The target is a PASTA domain-containing protein.

Target sequence: MYHGSVTLTEARNYLRSELLAVAAIVVPDQTPTVTQDVGPVGQGALSDESGPESVCTITVETGDPTTTPDPEAQIGFAAETLESRGWKVTVSEPAEGRHELTARRQGYDLTVSAQTTDWRLTLTGQTPYVDDL

Starting nanobody, numbered sequentially: QVQLVESGGGLVQAGGSLRLSCAASGSIYSANTMGWYRQAPGKQREVVATSLSNGDTIYADSVKGRFTISRDNDKNTVDLQMNNLKPEDTADYYCRALLLRRGVPAESYWGQGTQVTVSS

In silico complex, binder last:
Amino acid sequence: MYHGSVTLTEARNYLRSELLAVAAIVVPDQTPTVTQDVGPVGQGALSDESGPESVCTITVETGDPTTTPDPEAQIGFAAETLESRGWKVTVSEPAEGRHELTARRQGYDLTVSAQTTDWRLTLTGQTPYVDDL
Amino acid sequence: QVQLVESGGGLVQAGGSLRLSCAASGSIYSANTMGWYRQAPGKQREVVATSLSNGDTIYADSVKGRFTISRDNDKNTVDLQMNNLKPEDTADYYCRALLLRRGVPAESYWGQGTQVTVSS
Repeated sequence: MYHGSVTLTEARNYLRSELLAVAAIVVPDQTPTVTQDVGPVGQGALSDESGPESVCTITVETGDPTTTPDPEAQIGFAAETLESRGWKVTVSEPAEGRHELTARRQGYDLTVSAQTTDWRLTLTGQTPYVDDL
Repeated sequence: QVQLVESGGGLVQAGGSLRLSCAASGSIYSANTMGWYRQAPGKQREVVATSLSNGDTIYADSVKGRFTISRDNDKNTVDLQMNNLKPEDTADYYCRALLLRRGVPAESYWGQGTQVTVSS
């Protein structure tokens, strides 16, 4: 990376690696799956003098179908894992059985979601807006 | 304002045992998770064991069956019993606590560390 800036490809690769790593820690013995990888998506920046800025959004799913869902515990462990890796985490009030956290690090955004009726854990992240050239 | 203090590290022969203890001072007696991490020289800090708020425990694969985490809410401590120690367990061991309140940023606390050296 050059003088504190990153390319969109580098940002996307970092985000994907982080989501997969965190998922594997939070739900051990399961292989996380990338279920969404969208981008680059531009913000409509003018292109005549500067490159457009874009983001990528990536979703990873994991979970152990053989366990009874405990979304409060899963979100708690995800929060602990993310904080230990440098993310600043806020846990939301549960709504209709959905337990969530949001996390931020250096312009990256991440949401982790778990549901009382579903063994799956979903991690969705977004890169900062970055020049993809 | 909140402090975590580790104790129990030292030098031990391979196959031996040590018990690490972490005492919390201040207002973290209701931490959501407490756990132990370790960092060998030149390596990144890694999770060893975590005690979740619901009583569940999670262990790194490398220590399963050898290490046991236990939490004592009356004494506000979290301990790590380490049995059948191996040279690769040599590291600085850090206590960690995470306090979660809904709608506000999480509060993360680390101890100063205690050195464990396992000689062959």

All structures and binding effects here are computed, and none comes from an experiment.

## Variant 1: Arg102Leu

In the binder's CDR3, Arg102 forms a salt bridge with target Glu72 and lies against target Val91 and Glu93. With leucine there, predicted affinity is lower than for the parent, the best design so far. No reliable pose emerges, but a short, branched side chain may recover too little contact to replace arginine's charge and reach.

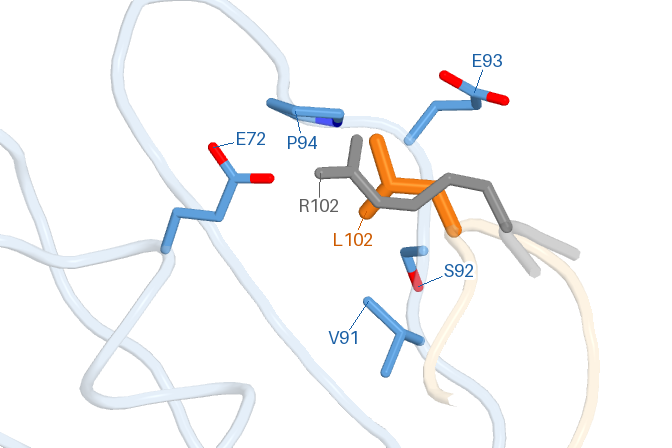
Arg102Leu overlaid on the parent's pose, with the old side chain gray, the new one orange, and target residues, including Glu72, Val91 and Glu93, blue. Only one of the repeated predictions is pictured each time, with dashes for its possible hydrogen bonds; a bond that most other predictions lack is treated as absent in the text.

## Variant 2: Asn54His/Gly103Ile

Asn54 in CDR2 hydrogen-bonds to target Asp70, while Gly103 in CDR3 makes a backbone-to-backbone hydrogen bond with target Val91. The pair ranks lower, and the model cannot place it confidently. Either edit could disturb a hydrogen bond, and their effects cannot be separated.

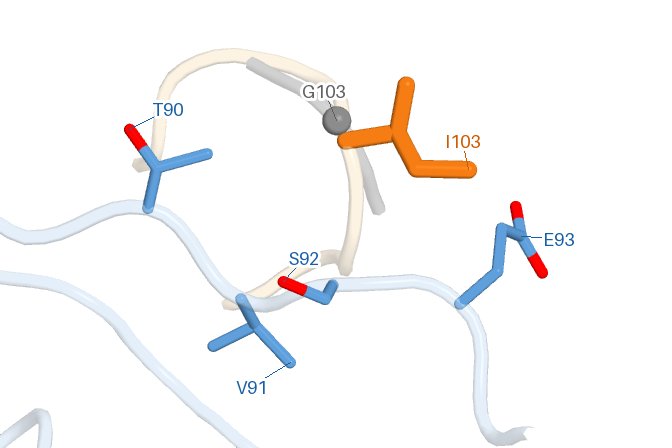
Gly103Ile overlaid on the parent's pose, beside target Thr90 through Glu93.

## Variant 3: Asp56Ala

Asp56 in CDR2 sits near another negative charge, target Asp70. The predicted effect of alanine is positive, and this variant becomes the parent. Ala56 makes no consistent target contact here, so relief of repulsion is the likely benefit. Binder Arg102 also gains a salt bridge with target Glu93.

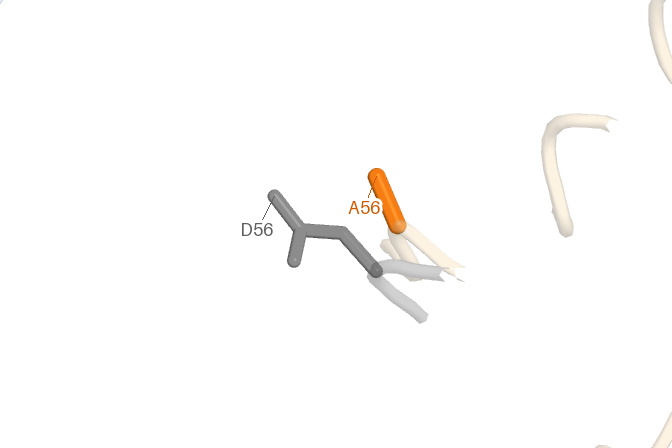
Asp56Ala, with no target residue near enough to draw.

## Variant 4: Arg102Tyr

CDR3's Arg102 now pairs with target Glu72 and Glu93 and rests on target Val91, Glu93 and Pro94. Tyrosine comes out ahead in the prediction and is carried forward. Both salt bridges disappear, but the ring covers target Val91, Ser92, Glu93 and Pro94. Broad packing along this stretch can apparently outweigh charge, perhaps requiring more reach than leucine offers.

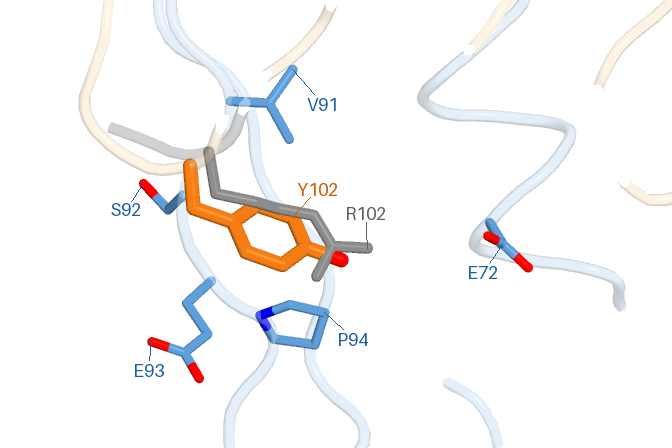
Arg102Tyr with target Glu72 and Val91 through Pro94.

## Variant 5: Leu100Ile

Leu100 in CDR3 touches Ala79 on a target helix and Val91 on a target strand. Predicted affinity is higher with isoleucine, which joins the parent. Ile100 retains only the Val91 contact, and binder Ala106 stops packing against target Val89. These losses do not explain the gain; possibly branching nearer the backbone steadies the loop.

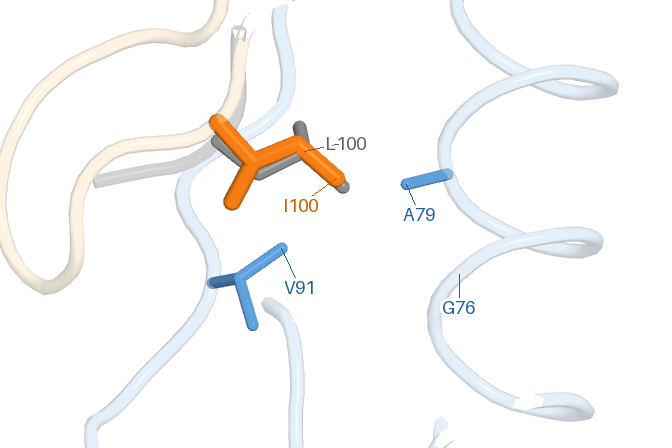
Leu100Ile with target Gly76, Ala79 and Val91.

## Variant 6: Leu52Phe/Ala106Phe

Leu52 in CDR2 rests on target Ala73 and Phe77. Ala106 in CDR3 touches target Glu83 and shares a backbone hydrogen bond with target Val89. This variant ranks far lower and has no dependable pose. Both edits add bulk where the chains already meet, so crowding at one or both sites is plausible.

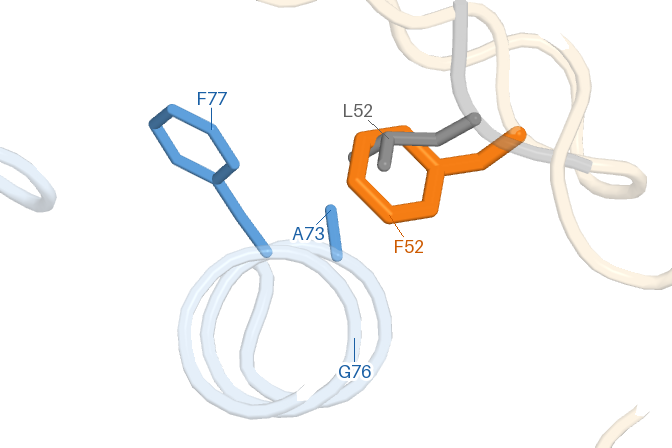
Leu52Phe with target Ala73, Gly76 and Phe77.

## Variant 7: Thr33Arg/Tyr102Ala

Thr33 in CDR1 grazes target Gly76 and Glu80, and Tyr102 in CDR3 covers target Val91 through Pro94. The predicted effect is strongly negative, with the binder's placement left uncertain. Alanine gives up the ring's packing surface, and arginine may be too long to fit against the helix. Either could account for the drop.

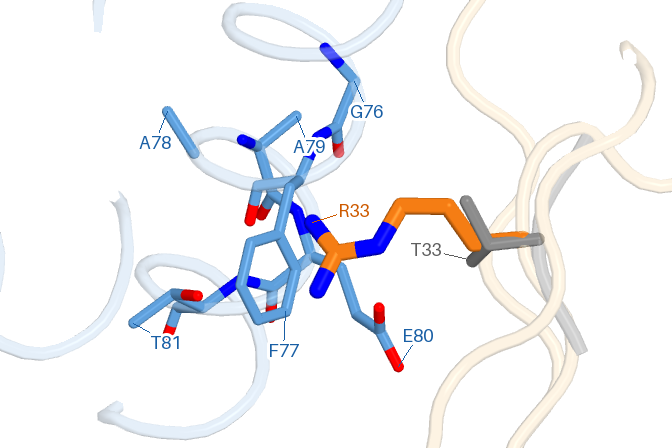
Thr33Arg overlaid on the parent's pose, beside target Gly76 through Thr81.

## Variant 8: Arg101Ser/Gly103Arg

Within CDR3, Arg101 only brushes target Val91, while Gly103 bonds to that residue's backbone. The variant comes out behind in the prediction. Ser101 has no lasting contact, yet Arg103 keeps the backbone bond and adds a salt bridge with target Glu93, and binder Leu52 gains contact with target Gly76. The cost may lie in loop shape, though neither edit is isolated.

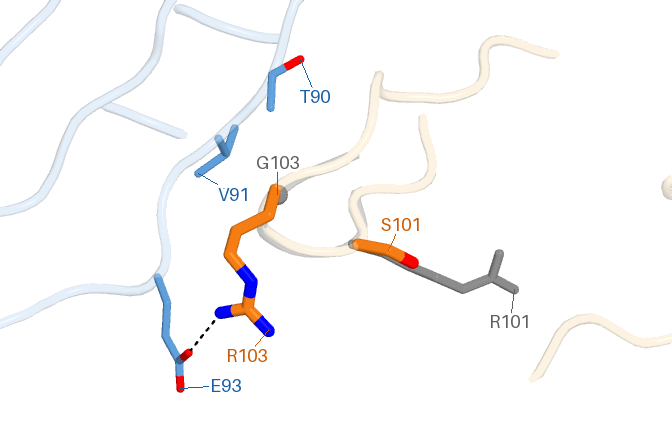
Arg101Ser/Gly103Arg with target Thr90, Val91 and Glu93.

## Variant 9: Tyr102Met

The ring of CDR3's Tyr102 spans target Val91 through Pro94. With methionine, predicted affinity is about the same, and the parent keeps tyrosine. Met102 covers the stretch except for Pro94, while binder Leu52 and Ile58 pick up target Gly76 and Pro28, respectively. A long, flexible side chain seems able to stand in for the ring.

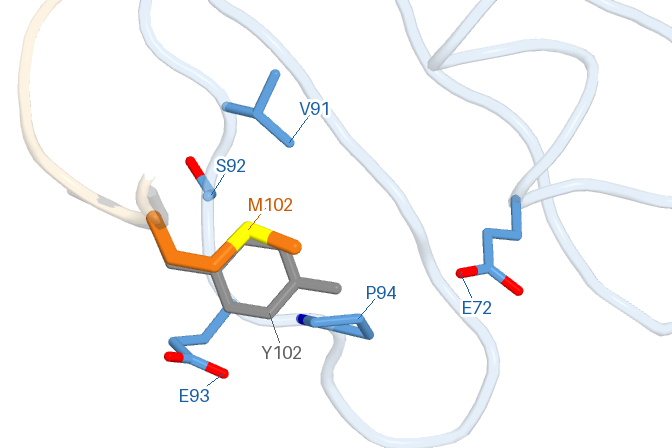
Tyr102Met with target Glu72 and Val91 through Pro94.

## Variant 10: Arg96Ile/Leu98Val

Arg96 in CDR3 forms a salt bridge with target Glu80 and lies against it and target Ser84. Neighboring Leu98 meets target Ala79, Glu80 and Glu83. Predicted affinity is much lower, and no trustworthy pose is found. Losing a positive charge and shortening both side chains probably loosens the hold on this acidic helix, though each edit's share is unknown.

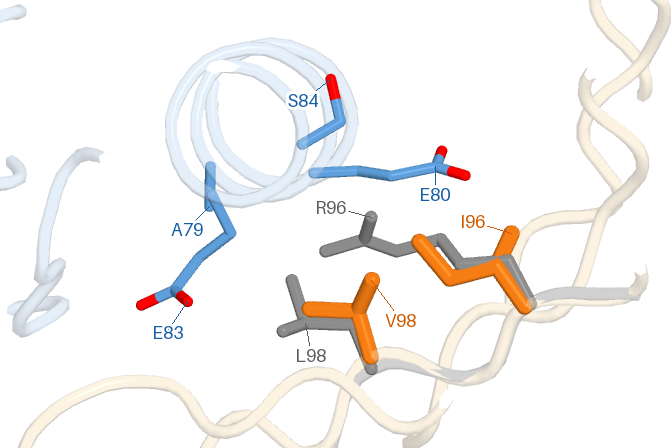
Arg96Ile/Leu98Val overlaid on the parent's pose, with target Ala79, Glu80, Glu83 and Ser84.

## Variant 11: Gly103Leu

CDR3's Gly103 contributes a backbone hydrogen bond to target Val91. Leucine ranks lower. The bond survives, and binder Ile58 and Arg96 gain packing on target Pro28 and Glu83, respectively, so the contacts offer no explanation. Glycine may permit a backbone shape that larger residues strain, which would also fit the paired variants carrying isoleucine or arginine here.

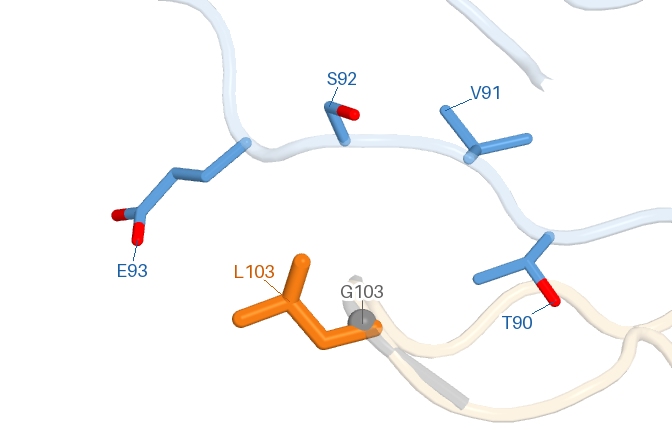
Gly103Leu with target Thr90 through Glu93.

## Variant 12: Leu98Gly

Leu98 in CDR3 nestles against target Ala79, Glu80 and Glu83. With glycine, the variant comes out far behind in the prediction. Gly98 holds no stable contact, and binder Tyr37 and Arg96 lose packing on target Glu80 and Ser84, respectively. Arg96 gains a salt bridge with target Glu83, and binder Asp61 no longer sits near the like charge of target Asp29, but neither compensates. Leucine probably fills a central space and supports its neighbors.

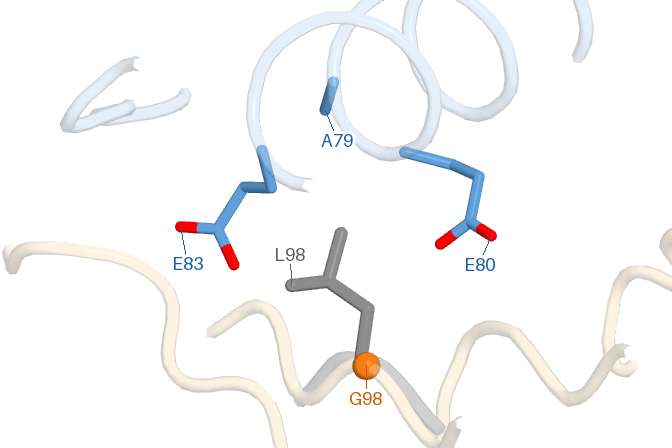
Leu98Gly with target Ala79, Glu80 and Glu83.

## Variant 13: Thr33Asp

CDR1's Thr33 lightly touches target Gly76 and Glu80. Aspartate lowers predicted affinity sharply. The binder adopts a different pose, in which Asp33 forms a salt bridge with target Arg85. Repulsion from target Glu80 may disfavor the original arrangement, showing how a light contact can still restrict the choice of side chain.

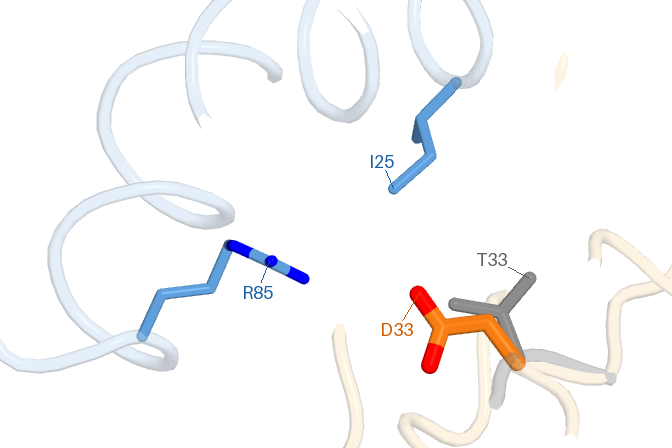
Thr33Asp with the earlier binder overlaid on the new pose, near target Ile25 and Arg85.

## Variant 14: Val104Arg/Ser108Gly

Both CDR3 residues make only glancing contact, Val104 with target Val89 and Thr90, and Ser108 with target Glu83. Together the edits have a positive predicted effect, and both enter the parent. Arg104 merely skims target Val89 through Val91, but Gly108's backbone hydrogen-bonds to target Glu83, which also gains a salt bridge from binder Arg96. Better engagement of Glu83 is a plausible reason, although neither edit can be credited alone.

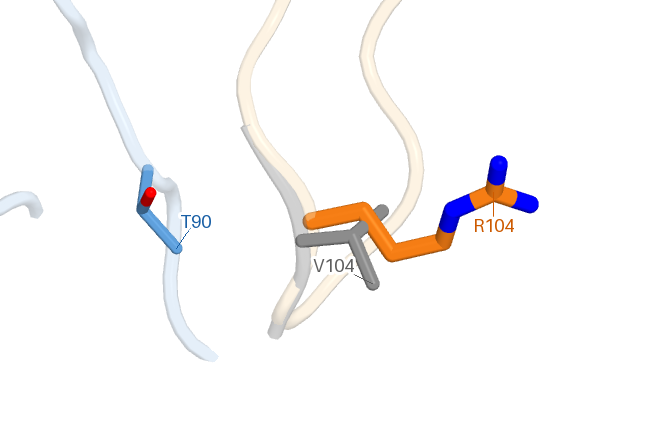
Val104Arg beside target Thr90.

## Variant 15: Ile58Asn/Pro105Glu

Ile58 in CDR2 contacts target Ile25 and Phe77, and Pro105 in CDR3 leans on target Lys88. The variant ranks about level with the parent, which stays unchanged. Asn58 keeps Phe77 but trades Ile25 for a hydrogen bond to the backbone of target Val26. Glu105 lies against Lys88 without a salt bridge, and binder Arg96 adds packing on target Glu83. Gains and losses may simply cancel.

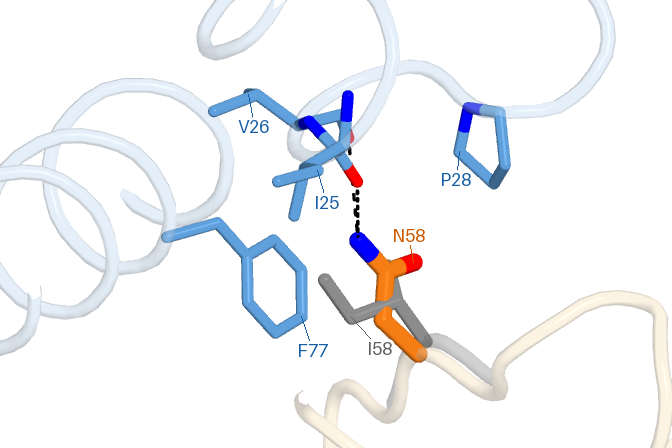
Ile58Asn with target Ile25, Val26, Pro28 and Phe77.

## Variant 16: Leu98Phe

CDR3's Leu98 still sits against target Ala79, Glu80 and Glu83. Predicted affinity is lower with phenylalanine. The ring touches the same residues, but binder Tyr37 and Gly108 lose their hydrogen bonds to target Ser84 and Glu83, respectively, and binder Ala56 loses a contact it had acquired with target Phe77. Extra bulk probably nudges the chains apart; given the glycine result, this site seems to need an intermediate size.

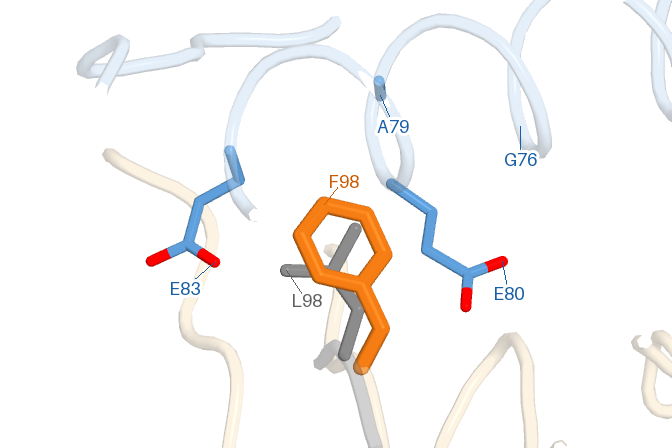
Leu98Phe with target Gly76, Ala79, Glu80 and Glu83.

## The resulting design

The best design overall is variant 14, carrying Asp56Ala/Leu100Ile/Arg102Tyr/Val104Arg/Ser108Gly. Its predicted affinity is far higher than the starting nanobody's, and its interface is modelled with confidence.

Final sequence: QVQLVESGGGLVQAGGSLRLSCAASGSIYSANTMGWYRQAPGKQREVVATSLSNGATIYADSVKGRFTISRDNDKNTVDLQMNNLKPEDTADYYCRALLIRYGRPAEGYWGQGTQVTVSS

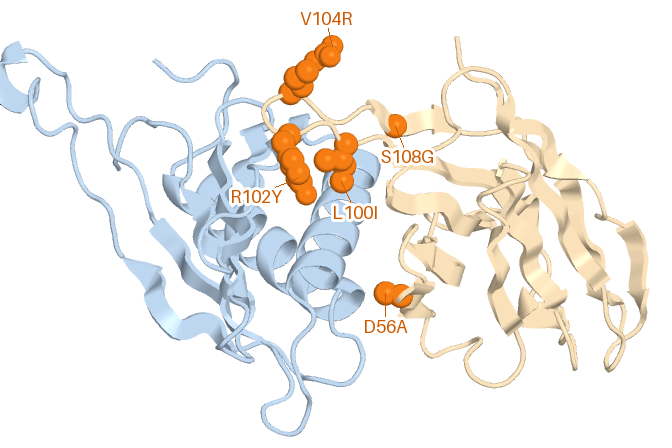
The final complex, with the target pale blue, the binder pale orange and the edited side chains as orange spheres.

## What this target wants

The predictions favor a binder that holds both the target's helix around Glu80 and the strand and loop from Val89 to Pro94. On the helix, binder Arg96 supplies positive charge to target Glu80 and Glu83, Leu98 provides a medium-sized hydrophobic filler, and framework Tyr37 hydrogen-bonds to target Glu80 and Ser84. Binder Thr50, Leu52, Ala56 and Ile58 gather around target Phe77.

Along the strand, the favored binder makes backbone hydrogen bonds through Gly103 and Ala106. It prefers isoleucine to leucine at 100, and a far-reaching side chain such as tyrosine or methionine at 102. Arg104 and Gly108 are supported as a pair.

The predictions disfavor negative charge at binder positions 33 and 56, which face acidic target residues, along with replacing Gly103 or making Leu98 much smaller or larger. Phenylalanines at both 52 and 106 also fare poorly. A new salt bridge is not enough reason to keep an edit, since several appear in variants that rank lower.